Student: The target is a TfoX N-terminal domain-containing protein from Actinomycetota.

Its sequence is: MDDPKAHYDEIADELVAENPEVQLGQMMGMPCIKAGGKMIAGIWEEEMVFKLPDEAVREQALALAGAHLFAPGKRGRAFKEWVQVPAAHMSEWPRFADEAVRLRSI

The starting minibinder is: SEILDELRELLIELYFELMEAEDEGDEEIMRDIVRIMEDLLEIAEAVGFDEELVRRFRELLRKAKRGEPVDPEEVVELLNEIYRELERRMRRRR

Predicted starting complex, target first:
């Protein structure tokens, strides 16, 4: 469990096995998880990124030390529904992956 | 390789801007998209990307400037093709 990418792969495989609408892919070399053809999670610089449209769930993820809104570019533009969660909290990744799938259905 | 890393980050940022525009397209988001695409095009031309890819990217930029609808799947496919060209160039510099 000490390799963030391996943990991501395990979570991604479980989501595919449990959810017919979930597919794996890559976006410009960024490994990602899609539901209904739209990205809902991925891994960036060994940290998972989750689309969490629900404010309450998003606040729970942001409360984890080091978590922040996803801002991949040098301009610092943050994407308000996307939370990047550090590998230090990888035990929480499965929960937020499940939430990302659930919230996509709503 | 720093310039190529910057291109990859711009491609990722553009993808996320396009997803946000699809959900909540407004003038500020569209202006950001245009600025990112202009930066990408400038770098792609300077490093000499394939002319067909550059032409297709210019058409996408023109549509974005006019606010014309664009199929997200087609946009993602073009961005992935640009990424593959970028990746190939990164390997050749060894």
């Amino acid at each position: 469990m000490d390799d963030p990418k391996a943990h991501y792969d395990e979570i991604a495989d479980e989501l595919v096995a449990e959810n017919p609408e979930v597919q794996l892919g890559q976006m410009m070399g960024m490994p990602c998880i899609k539901a209904g053809g739209k990205m809902i999670a991925g891994i960036w610089e060994e940290e998972m990124v989750f689309k969490l449209p629900d404010e309450a769930v998003r606040e729970q993820a942001l409360a984890l030390a080091g978590a922040h809104l996803f801002a991949p570019g040098k301009r610092g533009r943050a994407f308000k529904e996307w939370v990047q969660v550090p590998a230090a909290h990888m035990s929480e990744w499965p929960r937020f992956a499940d939430e990302a799938v659930r919230l996509r259905s709503i | 390789s720093e310039i190529l890393d910057e291109l990859r980050e711009l491609l990722i940022e553009l993808y996320f801007e396009l997803m946000e525009a699809e959900d909540e397209g407004d003038e500020e988001i569209m202006r950001d998209i245009v600025r990112i695409m202009e930066d990408l095009l400038e770098i792609a031309e300077a490093v000499g990307f394939d002319e067909e890819l550059v032409r297709r990217f210019r058409e996408l930029l023109r549509k974005a400037k006019r606010g014309e609808p664009v199929d997200p799947e087609e946009v993602v496919e073009l961005l992935n093709e640009i990424y593959r060209e970028l990746e190939r160039r990164m390997r050749r510099r060894r």

Tutor: Every structure and binding change here is a computed prediction, not an observation.

Student: The first step is E9→R + L79→S. Binder E9 lies near the target's like-charged E45, and L79 rests on target M28. How would affinity compare?

Tutor: It is predicted to be higher, so this becomes the parent sequence. R9, on helix 1, contacts target W44 and forms a salt bridge with E45, while S79, on helix 4, only grazes target M28. Turning repulsion into attraction plausibly helps, though neither substitution is isolated.

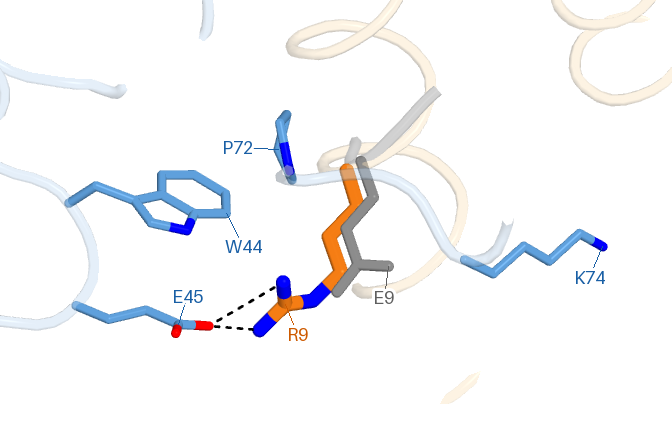
E9→R beside target W44, E45, P72 and K74, with the old side chain gray, the new one orange and target residues blue. These views use one predicted model apiece and draw its polar contacts as dashes; some don't hold up in repeat predictions, and the text doesn't count them.

Student: On helix 1, L11 touches target M28 and M19 touches target M39. Would L11→V + M19→W hurt the binder's grip?

Tutor: Yes, predicted binding weakens greatly, so the parent stays. V11 touches target M27 and M28, while W19 lies against target K38 instead of M39. Either the shorter valine or the bulky tryptophan might spoil the fit.

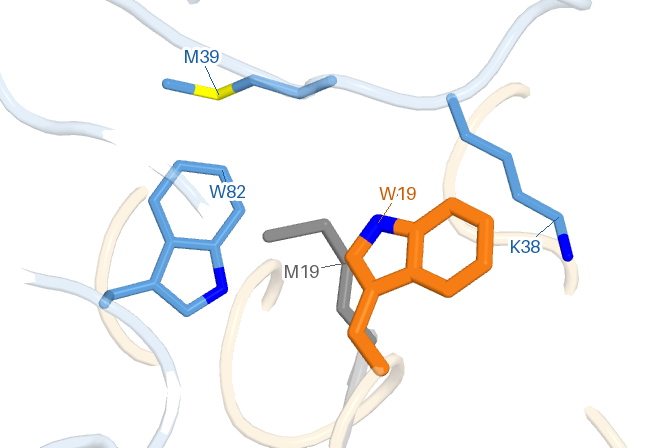
M19→W with target K38, M39 and W82.

Student: Y15, on helix 1, leans on target M27. How does binding shift, if at all, with Y15→L?

Tutor: It shifts upward in the prediction, and L15 joins the parent sequence. Leucine reaches both target M27 and M28, suggesting that a compact aliphatic side chain suits these methionines. Binder R8 also trades its backbone hydrogen bonds for a salt bridge with target E45.

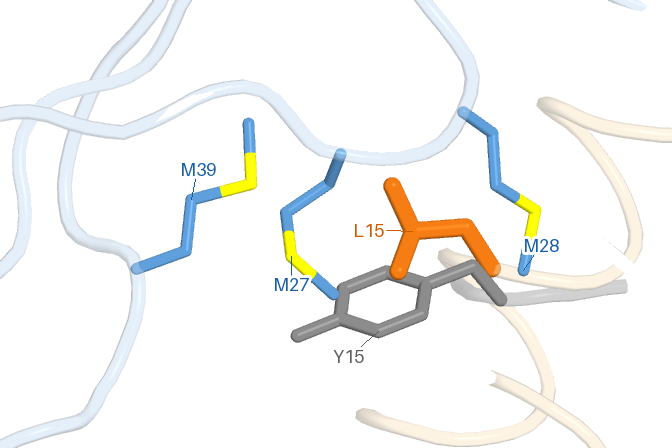
Y15→L with target M27, M28 and M39.

Student: Binder R8 touches target W44 and pairs with E45; binder E13 touches target G73 and pairs with R75. Does R8→L + E13→A leave binding unchanged?

Tutor: No, predicted binding falls sharply, and both are dropped. The variant cannot be placed reliably, so its contacts are unknown. Removing both charged partners may be the cost.

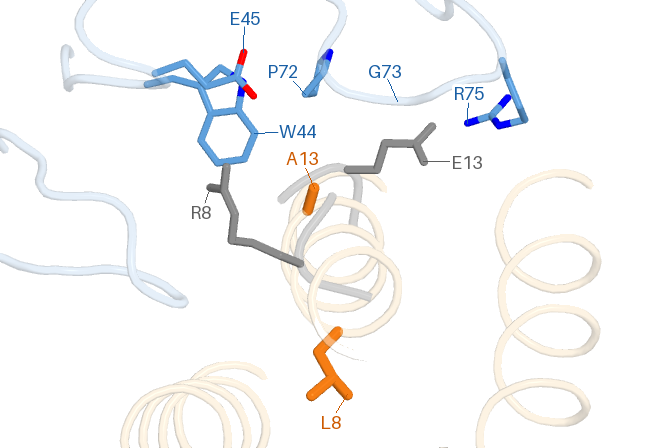
R8→L + E13→A laid onto the parent's pose, with target W44, E45, P72, G73 and R75.

Student: With R8 back against target W44 and E45, and I43 on helix 2 making no lasting target contact, does R8→H + I43→V help or hurt?

Tutor: Neither, by prediction, so the parent stands. H8 keeps target W44 and hydrogen-bonds to the backbone of M28, perhaps offsetting the lost salt bridge. V43 stays out of the interface.

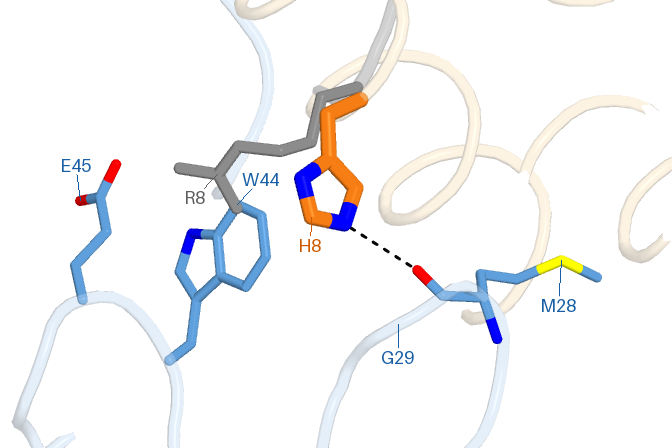
R8→H with target M28, G29, W44 and E45.

Student: Binder E17 pairs with target R77 and touches F79, while I36 on helix 2 brushes target R75. How does E17→L + I36→T affect the bound state?

Tutor: Its modelled stability is essentially unaltered, and neither is kept. L17 lies against target R77 and F79, and T36 has no persistent contact. Binder E20 and D32 now pair with target R77, which may compensate.

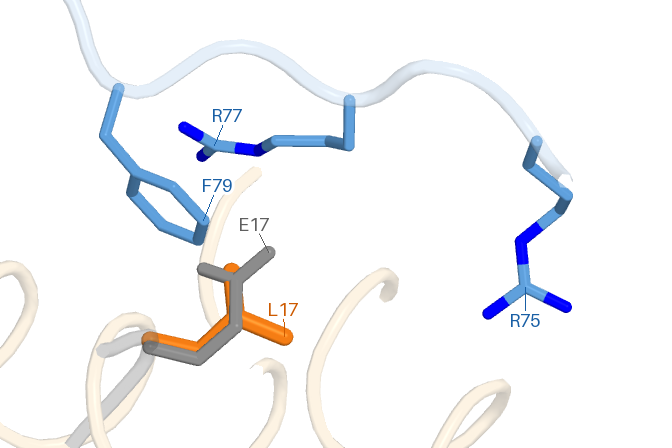
E17→L with target R75, R77 and F79.

Student: R9 pairs with target E45 and hydrogen-bonds to the backbone of target P72; N80, on helix 4, bonds to that of target M28. Imagine R9→Y + N80→V. How would affinity compare?

Tutor: It is predicted to be much lower, so the parent remains. Y9 touches target W44 and hydrogen-bonds to E45, while V80 rests on target M28. Losing the charge pair, the backbone bonds or both probably outweighs that packing.

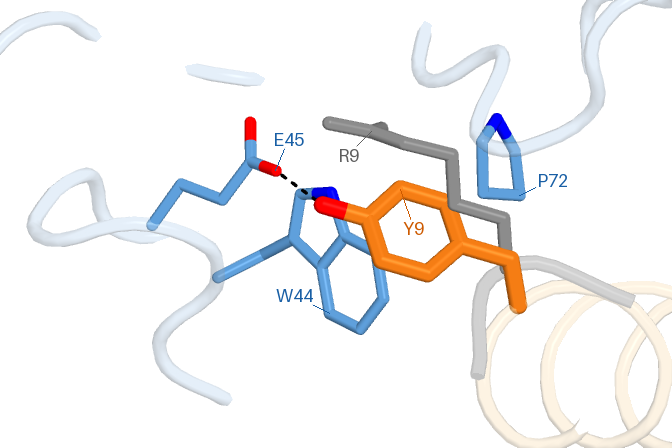
R9→Y with target W44, E45 and P72.

Student: F16, on helix 1, nestles among target M30, M39, F70, F79 and W82; Y83, on helix 4, covers target M28 and G29. Would F16→L + Y83→Q hurt the grip?

Tutor: Yes, computed binding is far weaker, and both are discarded. L16 keeps the target's aromatic residues and adds P72 but loses both methionines; Q83 retains only target M28. Leucine may underfill the pocket, though glutamine could share the blame.

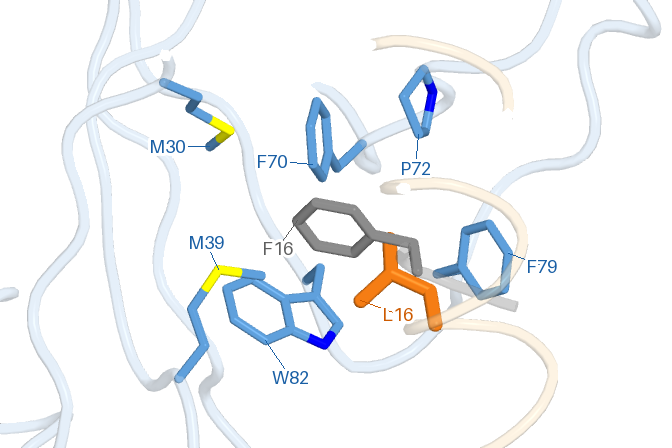
F16→L with target M30, M39, F70, P72, F79 and W82.

Student: E17 still meets target R77 and F79, and I36 skims target R75. How does binding shift, if at all, with E17→W + I36→Y?

Tutor: It shifts steeply downward in the prediction, so the parent stays. W17 contacts target R77 and F79, Y36 contacts target R75, and salt bridges to target K74 and E45 disappear. Since leucine and threonine are tolerated here, bulk seems a likelier cause than lost charge.

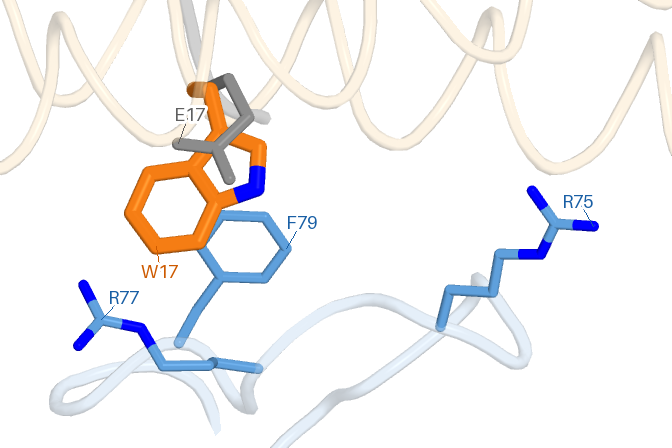
E17→W with target R75, R77 and F79.

Student: R35, on helix 2, sits near the target's likewise positive R75. Does R35→E leave binding unchanged?

Tutor: Yes, predicted binding is about the same, and R35 stays. E35 forms a salt bridge with target R75, so the contacts alone don't explain the lack of gain.

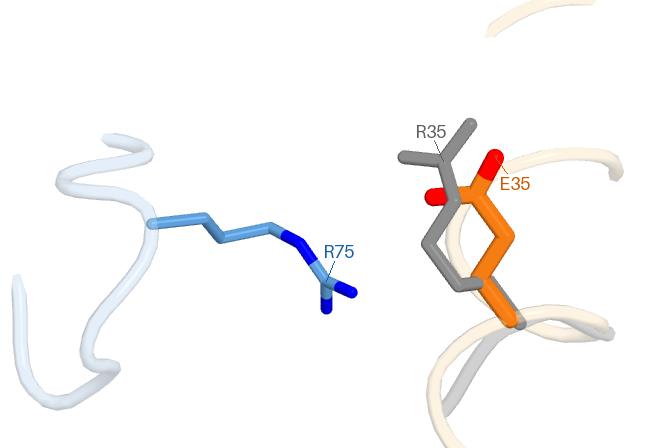
R35→E with target R75.

Student: D23, on helix 1, pairs with target K51 near the target's negative E81, and N80 bonds to the backbone of target M28. Does D23→E + N80→E help or hurt?

Tutor: It is predicted to help, and both enter the parent sequence. E23 keeps the same neighbours, while E80 keeps the backbone bond and adds packing against target M28. Longer side chains may reach more comfortably, but the credit can't be divided.

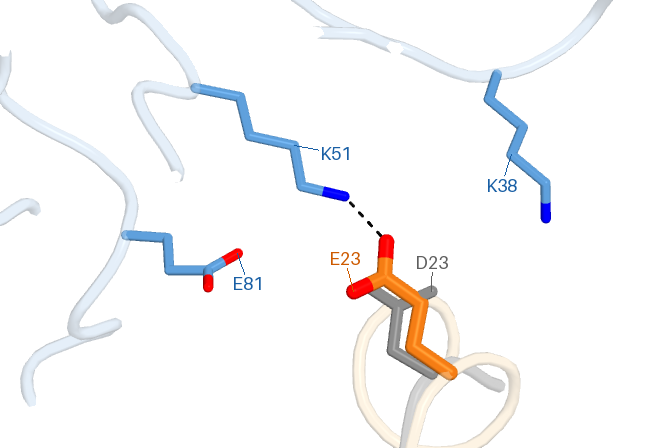
D23→E with target K38, K51 and E81.

Student: E6, early in helix 1, rests against target K74. What does E6→D do to the bound state?

Tutor: Its computed stability hardly changes, so E6 stays. D6 forms a salt bridge with target K74, but competing water may leave that pairing worth little.

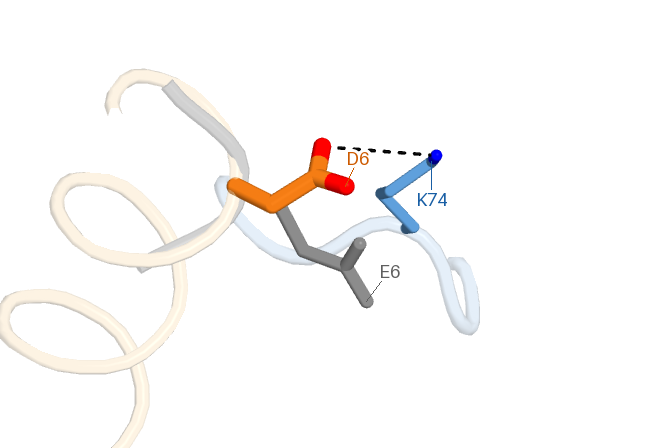
E6→D with target K74.

Student: In this parent, R35 touches target R75 despite their like charges. Imagine R35→E again. How would affinity compare?

Tutor: Predicted affinity is comparable, and the parent is retained. E35 now scarcely reaches target R75, suggesting that this contact is peripheral.

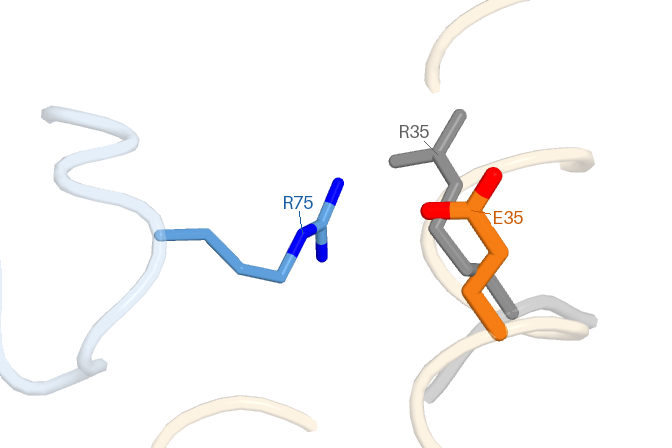
R35→E with target R75.

Student: R9 pairs with target E45, and I12, on helix 1, sits among target M28, M30, W44, F70 and P72. Would R9→M + I12→E hurt the grip?

Tutor: Yes, it is expected to weaken severely, so neither is adopted. No dependable bound structure emerges. Burying a charge among hydrophobic residues is probably costly, though this step also removes a salt bridge.

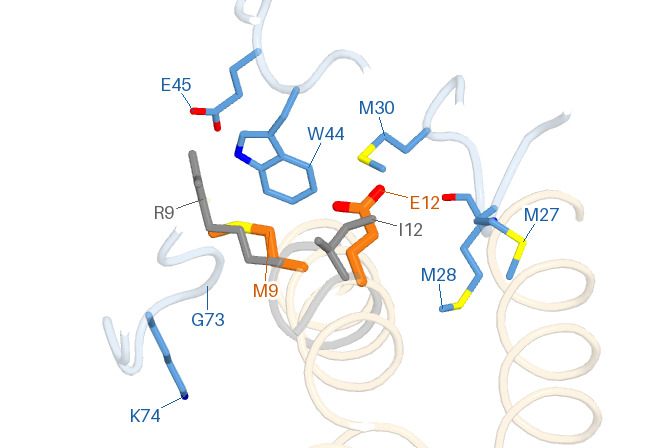
R9→M + I12→E with target M27, M28, M30, W44, E45, G73 and K74.

Student: E17 contacts target R77 and F79, and Y83 contacts target M28 and G29. How does binding shift, if at all, with E17→L + Y83→H?

Tutor: It shows no real shift in the prediction, and the parent stands. Both replacements touch the same target residues as before. Histidine's ring apparently stands in for tyrosine, and the salt bridge at binder position 17 again looks dispensable.

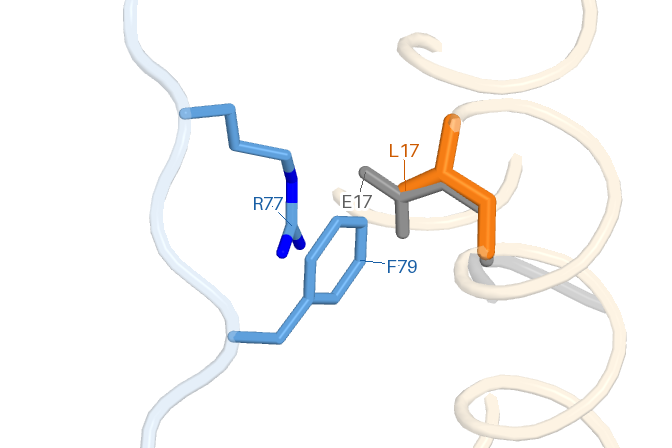
E17→L with target R77 and F79.

Student: L11 touches target M28, and F16 occupies the pocket of target M30, M39, F70, F79 and W82. Does L11→Y + F16→Y leave binding unchanged?

Tutor: No, modelled binding drops a long way, and both are rejected. There is no trustworthy pose to inspect. A buried hydroxyl at binder position 16 or crowding at 11 could be responsible.

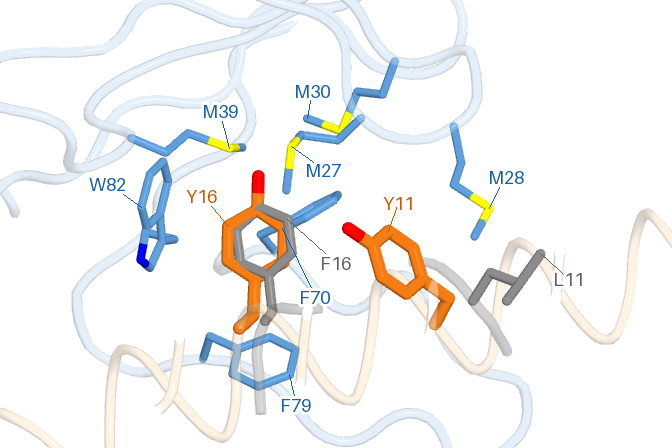
L11→Y + F16→Y with target M27, M28, M30, M39, F70, F79 and W82.

Student: With F16 in that same pocket, does F16→V alone help or hurt?

Tutor: It hurts predicted binding, so F16 stays. V16 reaches only target F79 and W82, losing M30, M39 and F70. Valine is probably too small to fill the space.

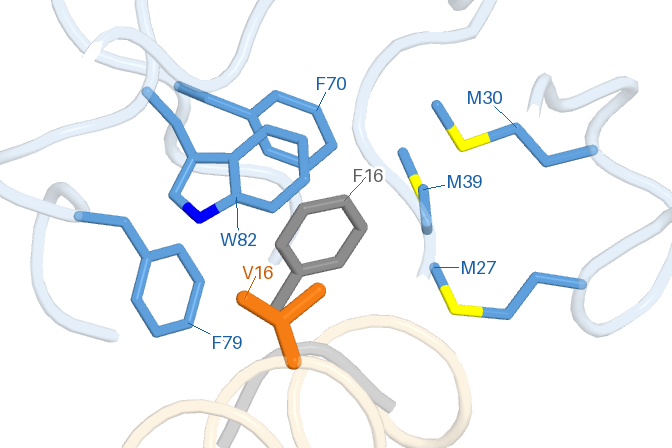
F16→V with target M27, M30, M39, F70, F79 and W82.

Student: Which design comes out best?

Tutor: The one carrying E9→R + Y15→L + D23→E + L79→S + N80→E. It is predicted to bind far better than the start, with a confidently modelled interface.

Its sequence is: SEILDELRRLLIELLFELMEAEEEGDEEIMRDIVRIMEDLLEIAEAVGFDEELVRRFRELLRKAKRGEPVDPEEVVELSEEIYRELERRMRRRR

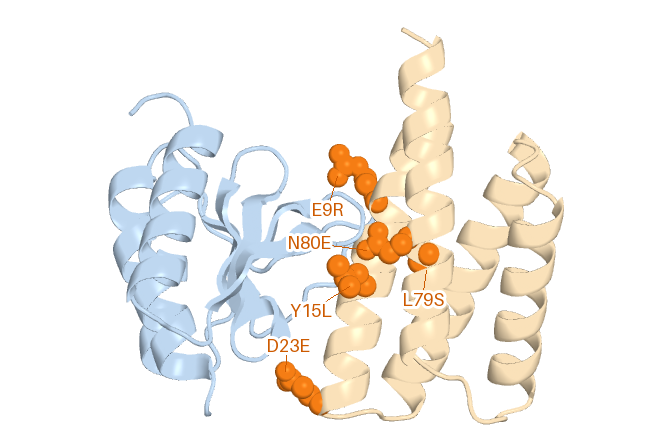
The whole final complex, with the target pale blue, the binder pale orange and side chains that differ from the start as orange spheres.

Student: What does this target want from a binder?

Tutor: The predictions favor a hydrophobic face on helix 1: leucines at 11 and 15 against target M28, isoleucine at 12 between the target's methionines and aromatics, and phenylalanine at 16 in the pocket by target F79 and W82. Single substitutions support the choices at 15 and 16.

Around that face, they favor arginine at 9 opposite target E45, arginine or histidine at 8 against target W44, and glutamate at 23 near target K51. Helix 4 covers target M28, with hydrogen-bonding glutamate at 80 and a ring at 83.

They argue against shrinking F16 and, on the less direct evidence of paired substitutions, against charge at 12, tyrosines at 11 and 16, bulky aromatics at 17, 19 and 36, and stripping the polar groups from 8 and 13 together. Extra salt bridges from binder positions 6 and 35 bring no predicted gain.